The target is a hemerythrin-like domain-containing protein from Immundisolibacter.

Target sequence: MHPLAQRLHDDHRRLTQVLGVLEAQIDRLARAEDVDFDLMLDAMTYITEFPNRLHHPVEDVLFARLAASDPGAADACQAQIAEHQRLFHDSAAFYNLLEAVQMDDATLMRDRLVDAGREFIAAQRAHLLREERELLPRAEQQLRDADWDIAAGTASVVSDPLDGTATPARYQALYEAICTAH
Starting binder: MELTPYARFFIRLLARAYGIDVEEVKEAFLEWAGENYGELTSEELDDRLYYIKNEFVDYLLAR

Every structure here, and every change in binding, is computed rather than measured.

The first edit is R16E, in the binder's first helix. The starting design is our baseline, and in it R16 is busy: it forms salt bridges with the target's D38 and D42, hydrogen-bonds to the backbone of D38, and lies against L41. Glutamate swaps the positive charge for a negative one. What would you expect? The edit is predicted to be severely damaging, and the baseline stays as it is. The model finds no placement it trusts for this variant, so there are no new contacts to read. The likely reason is charge: a glutamate facing two aspartates should be repelled where the arginine was attracted.

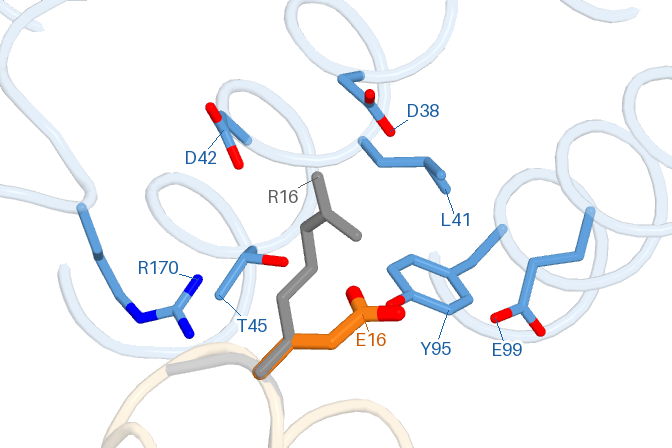
The R16E variant laid onto the earlier design's pose, with the old side chain in gray, the new one in orange, and the target's D38, L41, D42, T45, Y95, E99 and R170 in blue. Throughout, dashed lines are the polar contacts of just the one model drawn; only those that persist from model to model count as bonds in the text.

We stay at the same position with R16Q. The baseline still has its arginine, paired with the target's D38 and D42 and resting on L41. Glutamine is polar and can hydrogen-bond, but it carries no charge, so this edit asks whether polarity alone will do. By prediction it won't: the edit is expected to hurt binding badly, and we don't carry it forward. Again the modelled complex is too uncertain to interpret contact by contact. A fair inference is that removing the repulsion isn't enough, because a neutral side chain still can't form the salt bridges.

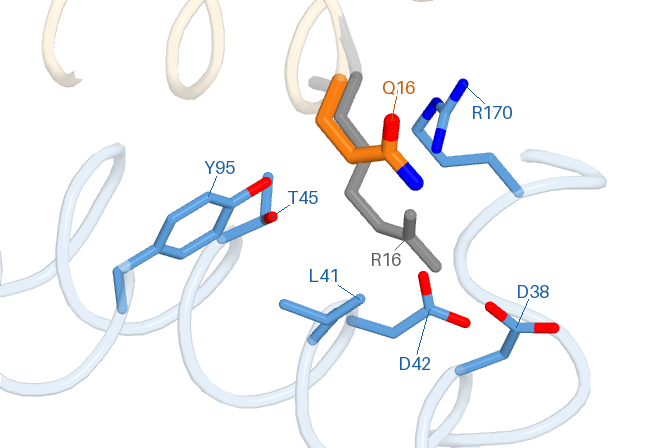
The R16Q variant laid onto the earlier design's pose, with the target's D38, L41, D42, T45, Y95 and R170.

Next comes L14Y, also in the first helix. In the baseline, L14 makes only slight contact with the target's E49, so at first sight there is little to lose. Tyrosine brings a much larger, aromatic side chain with a hydroxyl at its tip. The edit is predicted to be highly damaging, and the baseline is unchanged. The binder is now modelled in a different pose, and Y14 has no lasting contact with the target. Perhaps the bulky ring can't be accommodated where leucine was, though the contacts don't prove it.

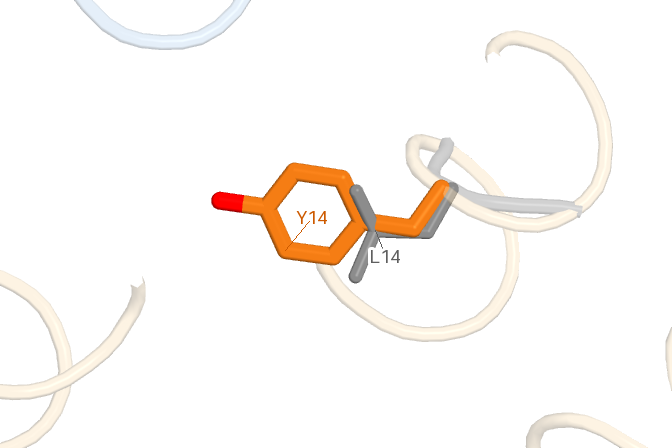
The L14Y design in its new pose with the old binder laid onto it; no target residue is close enough to be drawn.

Now R12A. The arginine at position 12 of the binder forms a salt bridge with the target's E99, and alanine cuts the side chain back to a single methyl group. This design is expected to bind far more weakly than the baseline, so R12 stays. No reliable arrangement comes out of the modelling, and we can't say what A12 touches. The simplest inference is the loss of the charge pair, since alanine has nothing to offer E99.

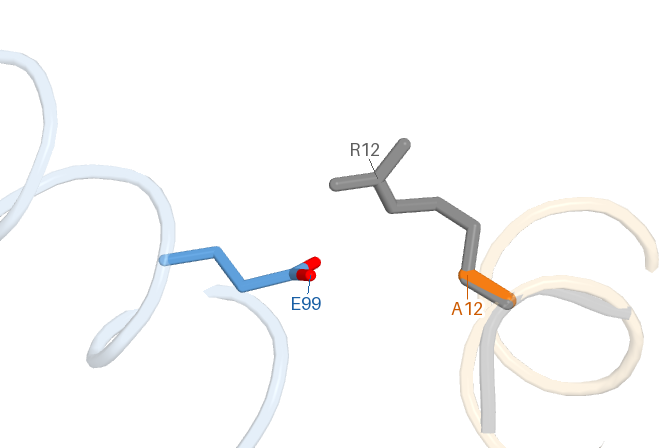
The R12A variant laid onto the earlier design's pose, with the target's E99.

The next edit, L13V, is much gentler on paper. L13 packs against the target's T45, T48 and Y95, and valine is still hydrophobic, just shorter by one carbon and branched closer to the backbone. Would you let it through? The prediction doesn't: the edit is strongly damaging, and the baseline keeps its leucine. The variant's pose is too doubtful to show which contacts survive. Valine's shorter reach may leave that patch poorly filled, but that is a guess from size alone.

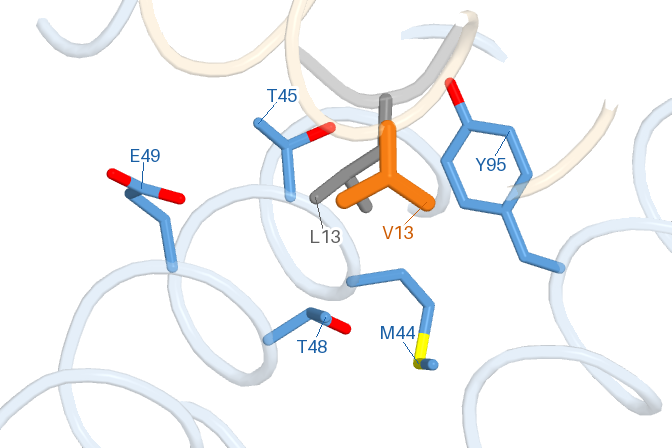
The L13V variant laid onto the earlier design's pose, with the target's M44, T45, T48, E49 and Y95.

V57I goes the other way, adding one carbon instead of removing it. V57 sits in the binder's third helix, where it packs against the target's R53. Isoleucine has the same branched, greasy character, only larger. This design is predicted to do much worse than the baseline, and V57 remains. Here too the model can't commit to a bound arrangement. The extra carbon may be a poor fit, but the known contact with R53 doesn't explain so large a drop.

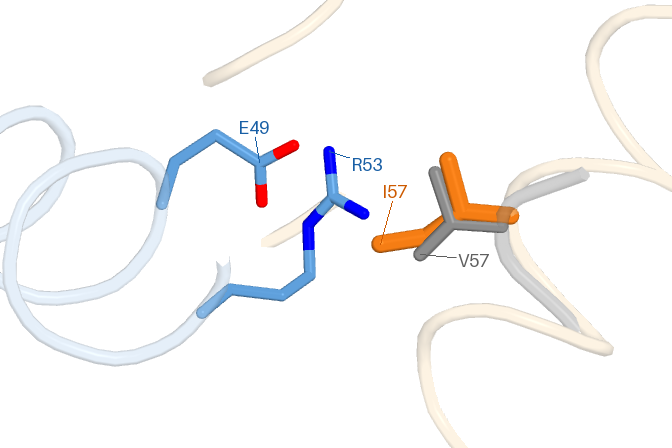
The V57I variant laid onto the earlier design's pose, with the target's E49 and R53.

Back to the first helix for Y6R. In the baseline, the ring of Y6 packs on the target's F88, H89 and A92. Arginine trades that ring for a long, flexible, positively charged chain. The edit is expected to hurt, and by a wide margin, so the baseline holds. The predicted complex is again too unsure to give us contacts for R6. A plausible reason is that a charged group is costly to place against F88 and A92, where an aromatic ring is at home.

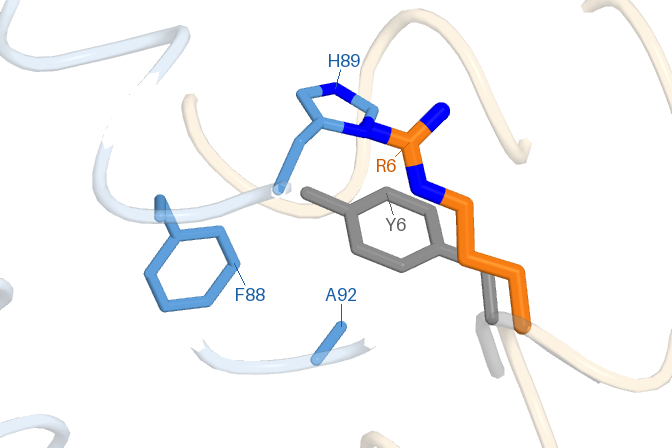
The Y6R variant laid onto the earlier design's pose, with the target's F88, H89 and A92.

We return to position 16 with R16Y. Remember what the arginine does there: salt bridges with the target's D38 and D42, a hydrogen bond to the D38 backbone, and packing on L41. Tyrosine has bulk, a ring to lay against a leucine, and a hydroxyl that can hydrogen-bond. It is nonetheless predicted to be deeply damaging, and the arginine is kept. Once more there is no trustworthy pose to examine. Glutamate, glutamine and tyrosine differ in size and shape, but none has a positive charge, and that is the likeliest common cause.

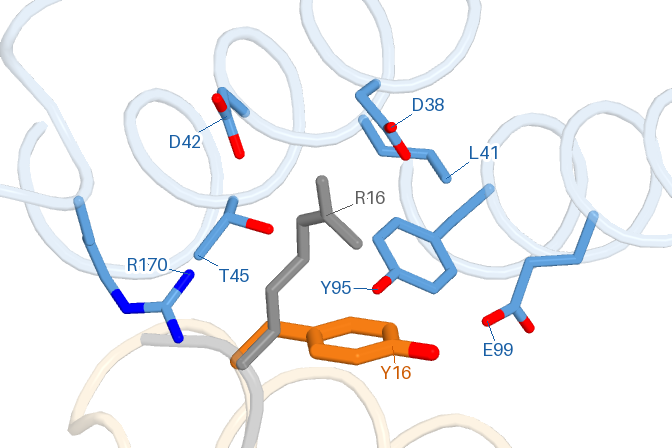
The R16Y variant laid onto the earlier design's pose, with the target's D38, L41, D42, T45, Y95, E99 and R170.

Now Y6F, which removes a single hydroxyl from the ring at position 6. That ring packs on the target's F88, H89 and A92, and the hydroxyl has no hydrogen bond to the target in the baseline. The edit is predicted to be hugely advantageous, and it becomes part of the new baseline. F6 packs on the same three target residues. Elsewhere, the binder's R12, L14 and R16 gain packing on the target's E99, E49 and T45, while Y18, K53 and N54 lose contacts with R53. One likely contribution is that a purely hydrophobic ring no longer has to bury an unpaired polar group, though that alone may not account for so large a gain.

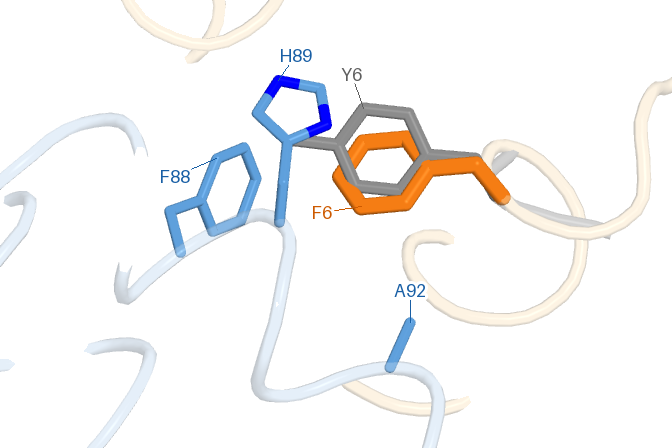
Close-up of Y6F, with the target's F88, H89 and A92.

On this new baseline, the next edit is F9V, one helical turn along from F6. F9 packs on the target's S91, A92 and Y95. Valine stays hydrophobic but gives up the ring and much of the size. The edit is predicted to be advantageous, a clear gain though smaller than the previous one, and it too is carried forward. V9 now packs on the target's A92 and N96. Around it, the binder's R16 exchanges packing on T45 for packing on Y95, Y18 regains a hydrogen bond to R53, and Y50 adds packing on N52. Perhaps the slimmer side chain gives its neighbors room to settle.

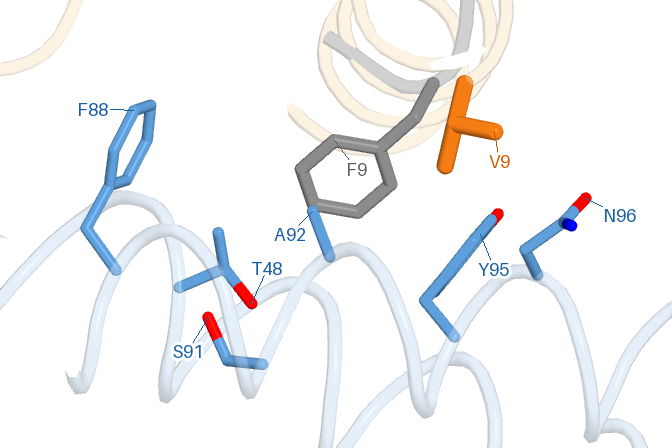
Close-up of F9V, with the target's T48, F88, S91, A92, Y95 and N96.

G19D takes us to the loop after the first helix. In the baseline, G19 comes only marginally near the target's R170. Aspartate puts a negative charge beside that arginine, which sounds promising. The edit is predicted to be tolerated, with no real change either way, so the baseline stands. D19 does form a salt bridge with R170. But the binder's R16 also moves in on R170, gaining packing and a hydrogen bond from its own backbone, while two positive charges now sit close together. The attraction and the repulsion may roughly cancel.

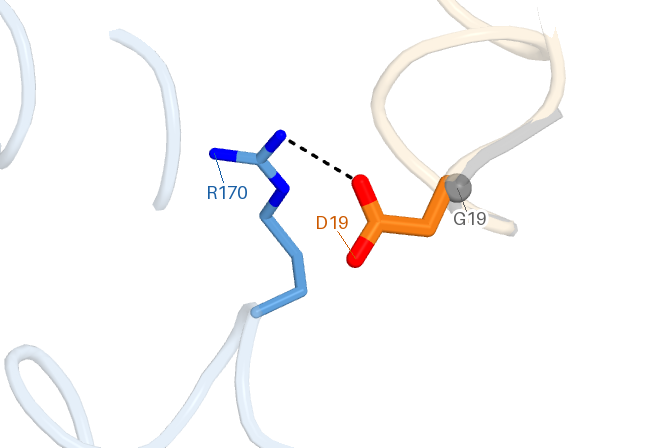
Close-up of G19D, with the target's R170.

Position 14 comes up again with L14K. In the current baseline, L14 packs on the target's E49. Lysine can keep some of that contact through its carbon chain and add a positive charge at the end. The edit is expected to be neutral, and the baseline keeps its leucine. K14 packs on E49 and forms a salt bridge with it, yet the binder's K53 loses its own salt bridge with the same glutamate. A likely reading is that one charge pair replaces another, leaving little net gain.

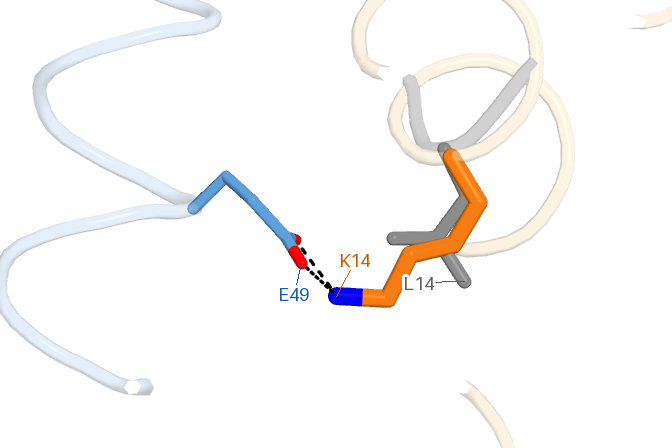
Close-up of L14K, with the target's E49.

Over to the third helix for Y50N. Y50 packs on the target's N52, H84, Q85 and F88 and hydrogen-bonds to D60. Asparagine is polar, small and has no ring. This design is predicted to be far worse than the baseline, and Y50 stays. N50 hydrogen-bonds to Q85 and still packs on Q85 and F88, but its contacts with N52, H84 and D60 are gone. Contacts made by the binder's L13, L14 and D47 also drop out. The small side chain probably can't cover the surface that tyrosine covers.

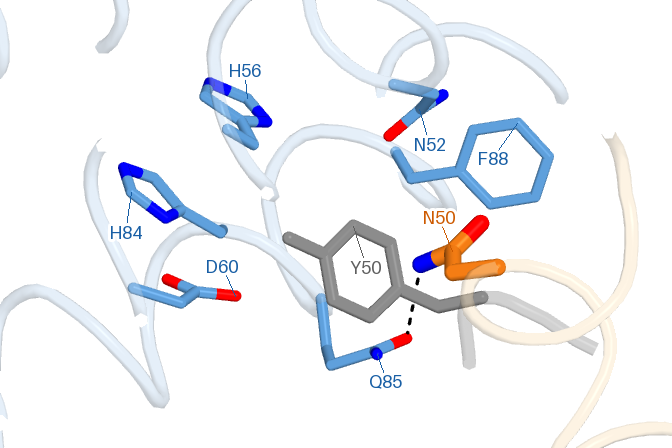
Close-up of Y50N, with the target's N52, H56, D60, H84, Q85 and F88.

Next door is L49M. L49 packs on the target's F88, and methionine is about as large and as hydrophobic, only more flexible. The edit is predicted to be tolerated, with no meaningful difference, so leucine stays by default. M49 packs on F88 just as L49 does. Similar size and greasiness probably make the two interchangeable here.

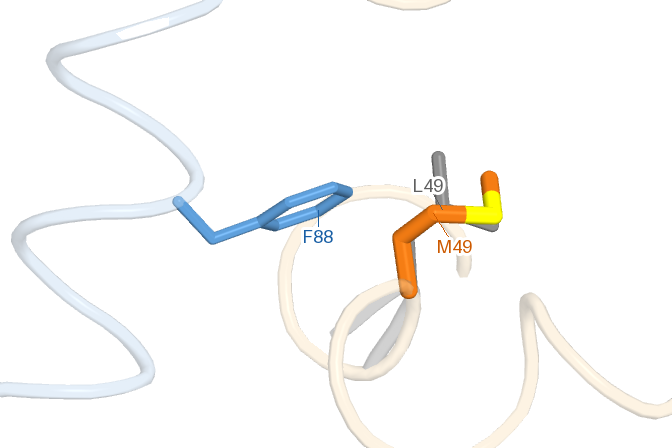
Close-up of L49M, with the target's F88.

Then Y50H, back at the tyrosine that packs on the target's N52, H84, Q85 and F88 and hydrogen-bonds to D60. Unlike asparagine, histidine keeps an aromatic ring, though a smaller one. The edit is predicted to be damaging, plainly so but less severely than Y50N, and the baseline is unchanged. H50 still packs on H84, Q85 and F88, while the packing on N52 and the hydrogen bond to D60 disappear. The smaller ring likely saves part of tyrosine's role, not all of it.

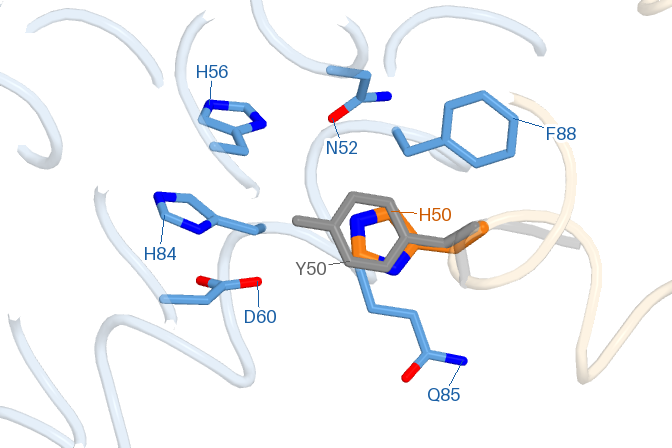
Close-up of Y50H, with the target's N52, H56, D60, H84, Q85 and F88.

That leaves the baseline with two edits, Y6F and F9V, as the best design overall, and it is predicted to bind far better than the starting one.

Best design: MELTPFARVFIRLLARAYGIDVEEVKEAFLEWAGENYGELTSEELDDRLYYIKNEFVDYLLAR

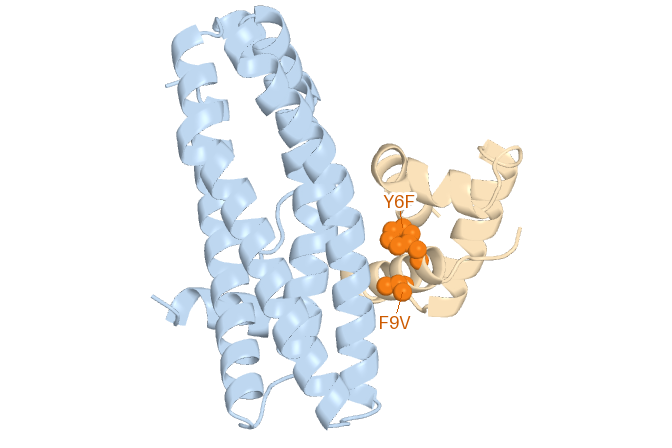
The whole final complex, with the target in pale blue, the binder in pale orange, and the side chains that differ from the start as orange spheres.

So what does this target want from a binder? On the first helix, the predictions favor a hydrophobic ring at position 6, against the target's F88, H89 and A92: phenylalanine over tyrosine, and certainly not arginine. At position 9 they favor valine over phenylalanine, at least once F6 is in place, so more bulk isn't always better.

Position 16 calls for arginine, facing the target's D38 and D42. Negative, neutral polar and aromatic replacements are all predicted to fail there. Position 12 also favors arginine, opposite E99, though only alanine was tried against it. Position 13 favors leucine over the shorter valine, beside T45, T48 and Y95.

On the third helix, position 50 favors a full-sized tyrosine that can both pack and reach D60. Histidine is a partial substitute, asparagine a poor one. Position 57 favors valine over isoleucine, for reasons the contacts leave open.

Some places are more forgiving. Leucine and methionine look equivalent at 49, glycine and aspartate at 19, and leucine and lysine at 14, where tyrosine is best avoided. The lesson from 14 and 19 is that a new salt bridge isn't automatically a gain: check what the neighboring charges do.

One caution: the edits at 12, 13, 16 and 57 were tried only before F6 and V9 came in. Other binder residues, such as F10, Y18 and Y51, also touch the target in the model, but no edit tests them, so their importance remains open.